Client: ThiS, a bacterial sulfur carrier protein, offers greasy strands bordered by charged side chains. How can a minibinder cover the one while accommodating the other?

The target is: MQIQVNGKTMDIAEGTTVKALLESLGIPQQGTAVELNREIVPRSQHEKTPLKEGDRVEIVRMVGGG

The starting binder, 87 residues long, is: PSKELERKLRMLARALLKPGEYFKENFFIIAENIAKEAGEKEGRKEIKKIFKKYEPEINKSEEARKIKELFLKSGSFEEFFKELDKQ

Predicted structure:
Amino acid sequence: MQIQVNGKTMDIAEGTTVKALLESLGIPQQGTAVELNREIVPRSQHEKTPLKEGDRVEIVRMVGGG
Amino acid sequence: PSKELERKLRMLARALLKPGEYFKENFFIIAENIAKEAGEKEGRKEIKKIFKKYEPEINKSEEARKIKELFLKSGSFEEFFKELDKQ
């Protein structure tokens, strides 16, 4: 299925969660802000939030590291 | 503002309009990225525009209002981030 991440199209497996997406991109959950379809997904919800065809995800990482 | 900066500014605004779990952490991360991408002067200018544009909505939430007031009271991003981390 296809989603957009930071304005770029990606193909992902069905049932992929926000947490799994971050893992596939090598992005740690801590120090990362995620928005799904114009709504912030809190870190506690990353593993509980499945992605769907056509979803729009914005990912912003802490610059200072961690 | 660049496309990337504009996305971050919109993301910051949405966080302010609907504060939720981890609001301070998310605001910190997004604001830090705006500061690094835009620089001190332009970054603060753009964030202040957001506060002005959505002032009624922001003031309805104690969390969002307090972050706005802290940011405006601070003279720099560095000062703001230090004070926010104490919250």

Consultant: It faces the site with its first two helices and the loop between them. All structures and binding outcomes here are computed, not measured.

Client: What happens to predicted affinity with M11L?

Consultant: It falls sharply. Binder Met11, in the first helix, lies against target Ala33, Val34, Glu35, Ile40 and Val60, whereas the leucine design has no reliable placement. Branched, shorter leucine may fit where flexible methionine does only poorly.

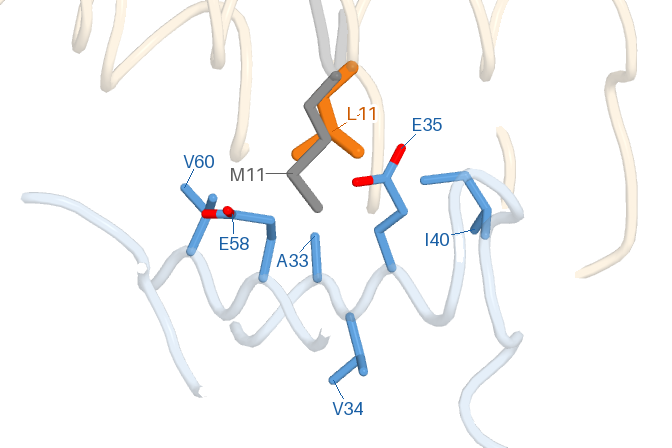
M11L near target Ala33, Ile40 and Val60, with the old side chain gray, the new orange and target residues blue. The close-ups each come from a single predicted structure, whose polar contacts are dashed; a bond that most other predictions lack is treated as absent in the text.

Client: What would you expect from I30L/E32L?

Consultant: Probably no change in binding, so the start remains the running best. In the binder's second helix, Leu30 keeps contact with target Ala33 and adds Val60. Leu32 trades glutamate's hydrogen bonds to the backbone of target Val63 and Gly64 for contact with Met62. Gains and losses may cancel.

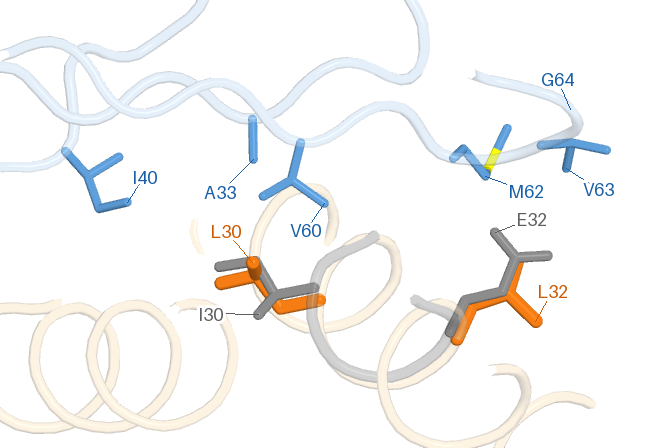
I30L/E32L near target Ala33, Val60, Met62 and Val63.

Client: Is I29Q an improvement?

Consultant: No, a large predicted regression. Binder Ile29, in the second helix, spans target Gly31 to Ala33 and Val60 to Met62. Glutamine leaves the docking uncertain, plausibly because a polar amide suits this greasy patch poorly.

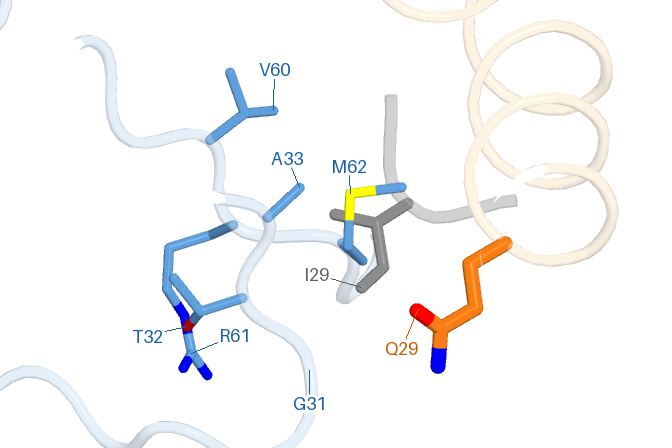
I29Q amid target Gly31 to Ala33 and Val60 to Met62.

Client: Does A15N/K18P/E25I reduce affinity?

Consultant: Yes, predicted affinity drops steeply, with no settled pose. The binder's first-helix Ala15 only grazes target Ile40, but the other swaps remove salt bridges: loop Lys18 to target Glu39, and second-helix Glu25 to target Arg43. Those losses could explain it, though none is isolated.

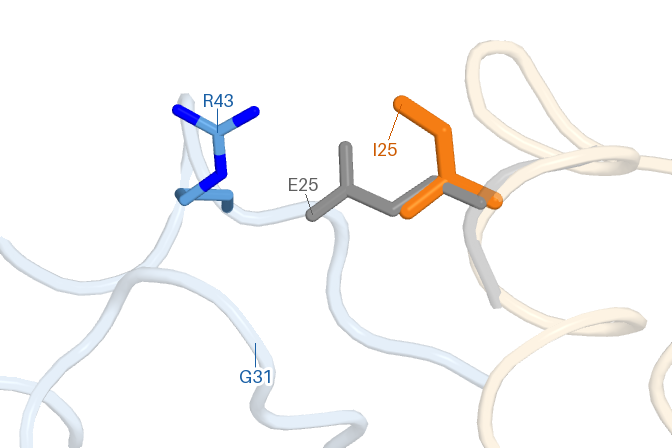
E25I, overlaid on the earlier pose, near target Gly31 and Arg43.

Client: What happens with R7K/M11F/E63K?

Consultant: Predicted affinity falls heavily, and no dependable complex emerges. Binder Arg7, in the first helix, pairs with target Glu58, while binder Glu63, in the fourth, has no steady contact. Lysine preserves the charge at 7, so I suspect the rigid ring replacing binder Met11.

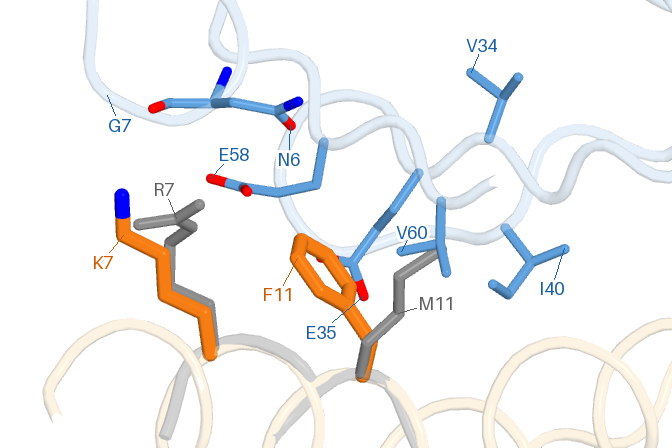
M11F and R7K, overlaid on the earlier pose, near target Ile40, Glu58 and Val60.

Client: What should E21D/N33M do to binding?

Consultant: Probably nothing, so it is set aside. In the binder's loop, Asp21 still meets target Pro42 but loses glutamate's hydrogen bond to Ser44. Second-helix Met33 gives up asparagine's bond to the target's Arg61 backbone and stretches along Val60 to Val63, perhaps compensating.

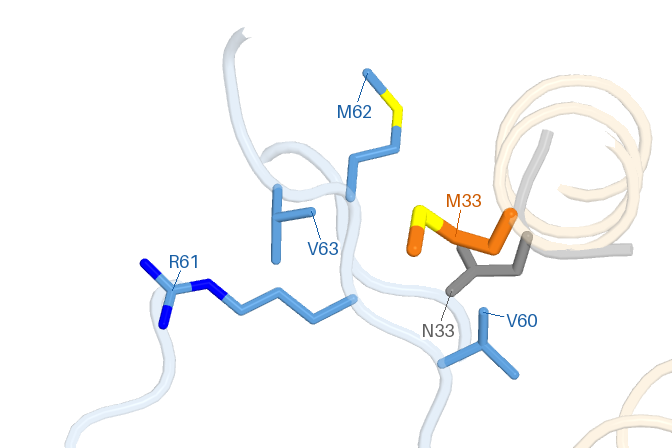
N33M alongside target Val60 to Val63.

Client: Does A15L/N26W/I30V improve binding?

Consultant: No, it is predicted to be far worse, with no trustworthy pose. Binder Asn26 and Ile30, in the second helix, both rest on target Ala33. Bulky tryptophan could crowd that spot, but the accompanying swaps prevent firm blame.

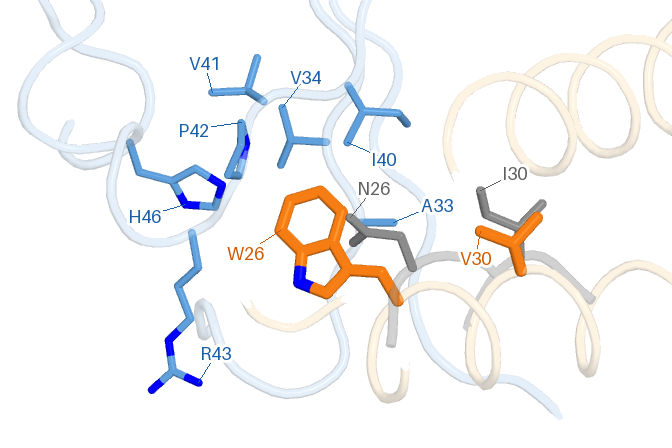
N26W/I30V near target Ala33, Ile40 and Pro42.

Client: Does M11W/Y22L/K36R weaken binding?

Consultant: Yes, greatly in the prediction, and the placement becomes uncertain. Binder loop Tyr22 touches target Pro42 and Arg43, and second-helix Lys36 touches target Val63. Either swap could contribute, but another failed replacement for binder Met11 suggests a shape-sensitive site.

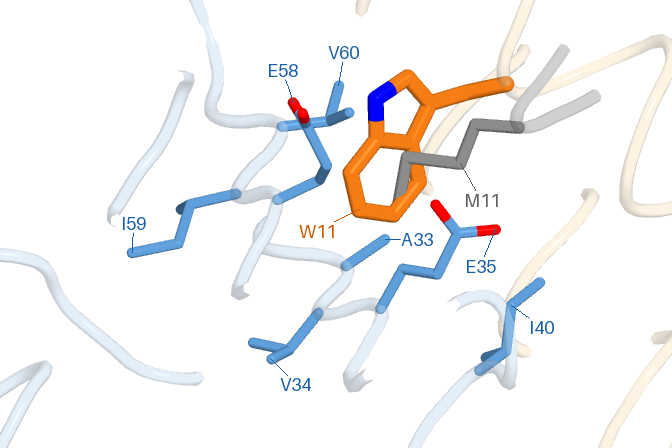
M11W near target Ala33, Glu35, Ile40 and Val60.

Client: How does affinity respond to K8A/I29L?

Consultant: It is predicted to fall. In the binder's first helix, Ala8 merely brushes target Val60, which lysine lay against. Binder Leu29 retains only target Gly31 and Thr32. New contacts from binder Arg7 and Arg10 apparently cannot compensate, suggesting that greasiness needs the matching shape.

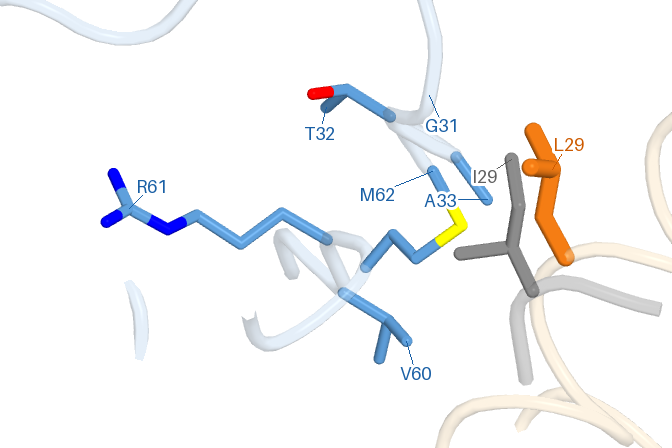
I29L amid target Gly31 to Ala33 and Val60 to Met62.

Client: What do you expect of N33A?

Consultant: Probably stronger binding, making it the running best. Binder Ala33 loses the hydrogen bond to target Arg61 and hardly reaches Val60, while binder Phe28 and Glu32 gain contact with target Met62. Small, helix-favoring alanine may let this helix settle better.

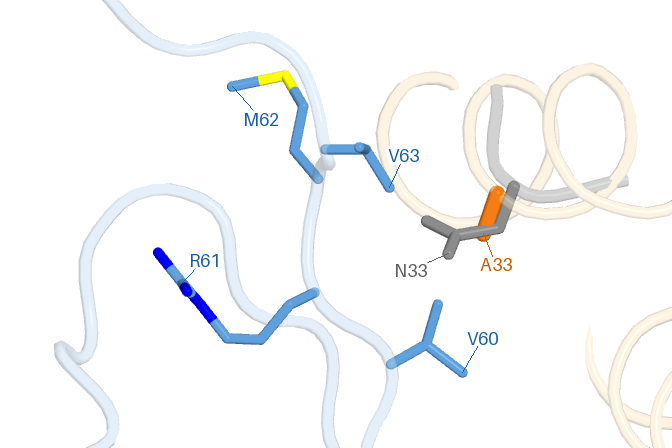
N33A beside target Val60, Arg61 and Met62.

Client: Is A15D/E25D/A33N an improvement on that?

Consultant: No, a severe predicted regression, without a credible pose. It undoes the last gain, puts a charge near greasy target Ile40, and shortens the acid that reaches target Arg43. Any of these could contribute.

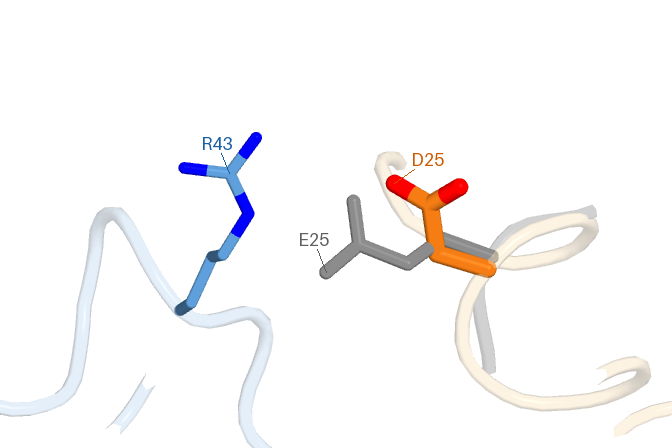
E25D, overlaid on the earlier pose, near target Arg43.

Client: Does A15L/E32N lower affinity?

Consultant: No, predicted affinity rises, and this becomes the running best. Binder Leu15 now rests against target Ile40, a natural hydrophobic pairing. Binder Asn32 keeps contact with target Met62 and the backbone bond to Val63, losing that to Gly64. Neither earns sole credit, but Leu15's earlier failure probably reflects its companions.

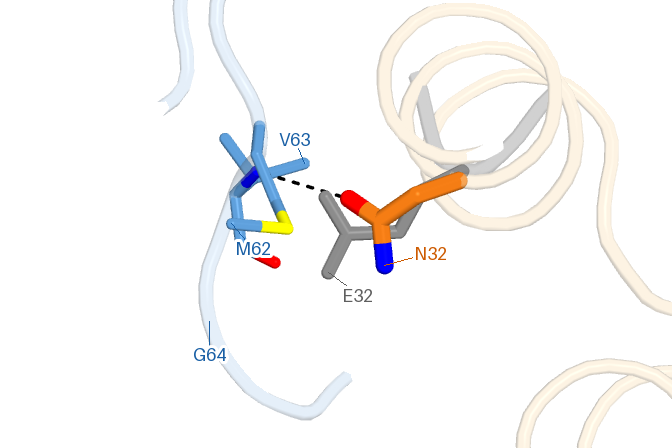
E32N beside target Met62, Val63 and Gly64.

Client: What happens to affinity with M11E/E21P?

Consultant: Predicted affinity plunges, leaving no reliable pose. Glutamate at binder position 11 would bring negative charge near target Glu35 and Glu58. Proline at 21 also cannot make the side-chain hydrogen bond to target Ser44.

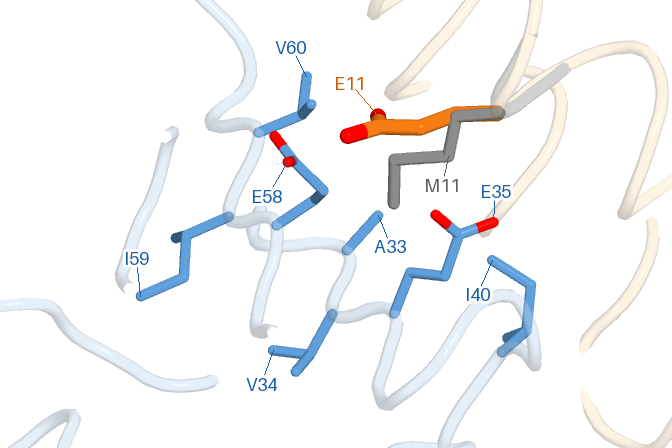
M11E, overlaid on the earlier pose, near target Glu35, Glu58 and Val60.

Client: What would R14E do to binding?

Consultant: Probably weaken it greatly, with no settled docking. Binder Arg14, in the first helix, forms a salt bridge with target Glu35 despite lying near Arg38. Reversing the charge might seem to suit Arg38, but repulsion from Glu35 apparently matters more.

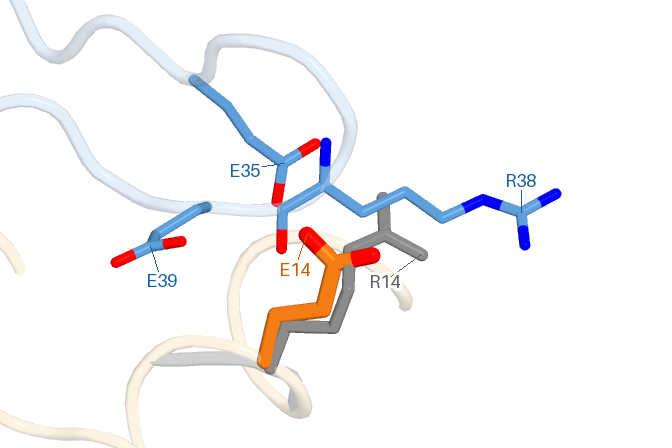
R14E, overlaid on the earlier pose, near target Glu35, Arg38 and Glu39.

Client: Does N32M improve things?

Consultant: No, predicted binding is neither better nor worse, so asparagine stays. Binder Met32 touches target Met62 without bonding to the Val63 backbone, and binder Lys36 loses contact with Val63. That hydrogen bond looks replaceable.

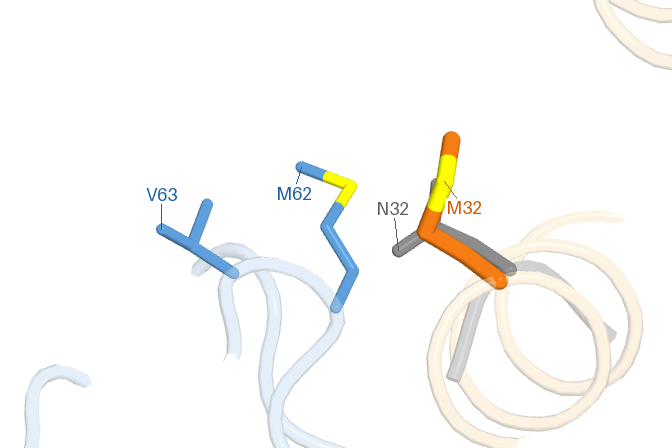
N32M beside target Met62 and Val63.

Client: Does K8Q/Y22G/F28H reduce affinity?

Consultant: No, predicted affinity increases, giving a new running best. Binder Gln8 still meets target Val60, and second-helix His28 still meets target Met62, while Gly22 gives up tyrosine's contacts. Binder Arg7 gains a hydrogen bond to target Asn6 and contact with Val60, and binder Met11 exchanges target Ile40 for Glu58. These mixed changes do not clearly explain the gain.

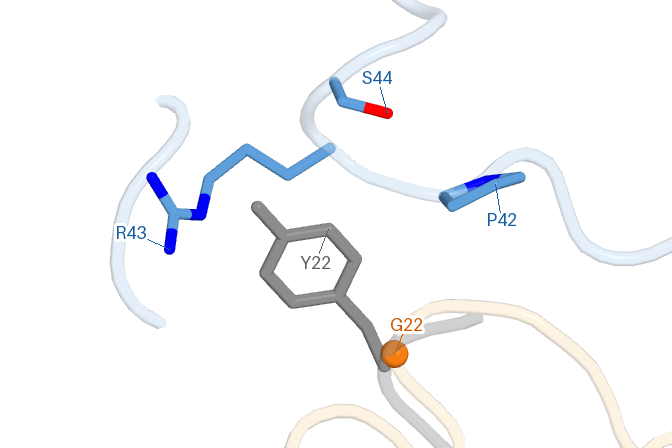
Y22G near target Pro42, Arg43 and Ser44.

Client: What happens with E21D/I30K?

Consultant: Predicted affinity falls sharply, and the pose is uncertain. Binder Asp21 appeared in an earlier neutral design, so suspicion rests on Lys30, which puts a charge where isoleucine covers target Ala33.

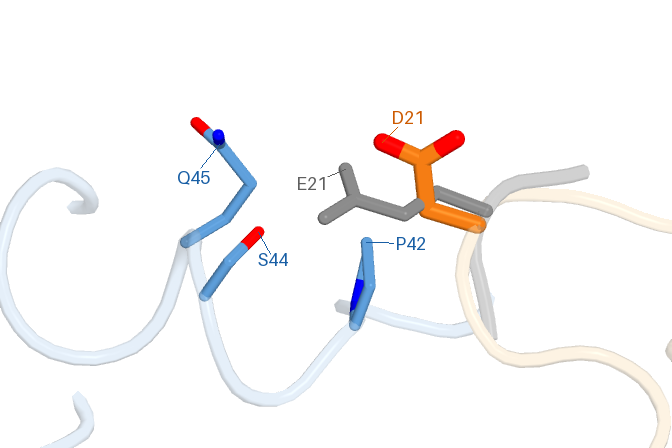
E21D, overlaid on the earlier pose, near target Pro42, Ser44 and Gln45.

Client: What would you expect K36F to do?

Consultant: Probably nothing to binding, so lysine stays. Either side chain at binder position 36 touches target Val63, suggesting that this contact tolerates quite different chemistry.

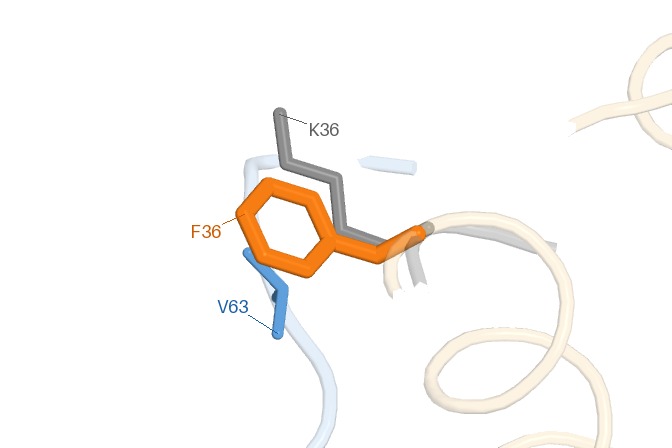
K36F beside target Val63.

Client: Which design is best overall?

Consultant: The one carrying K8Q/A15L/Y22G/F28H/E32N/N33A. It is predicted to bind far better than the start, with a confidently modelled interface.

Its sequence is: PSKELERQLRMLARLLLKPGEGFKENFHIIANAIAKEAGEKEGRKEIKKIFKKYEPEINKSEEARKIKELFLKSGSFEEFFKELDKQ

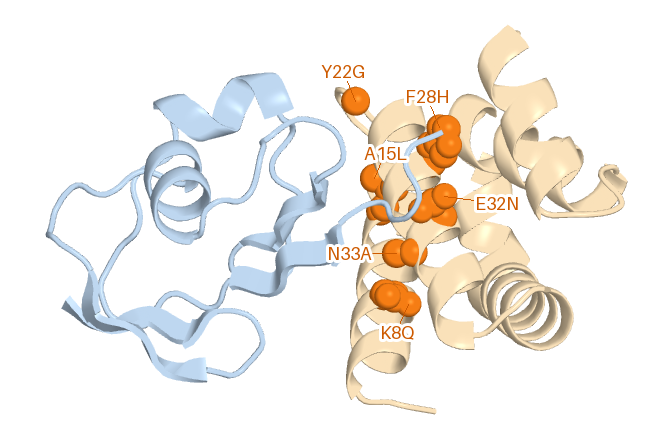
The whole final complex, with the target pale blue, the binder pale orange and side chains differing from the start as orange spheres.

Client: So what does this target want?

Consultant: The predictions favor a closely fitted hydrophobic center: the binder's flexible Met11 and branched Ile29 on the target's strands, with Leu15 against target Ile40 and an aliphatic side chain at 30 over target Ala33. Around it they favor binder Arg14 paired with target Glu35. The best design also retains binder Arg7, Lys18 and Glu25 opposite target Glu58, Glu39 and Arg43, though these pairs are never tested alone.

Small alanine is preferred at binder position 33, while 32 and 36 are permissive and Tyr22 appears dispensable. The predictions argue against replacing Met11, making 29 polar or reversing the charge at 14, and more tentatively against bulk at 26 or charge at 15 and 30.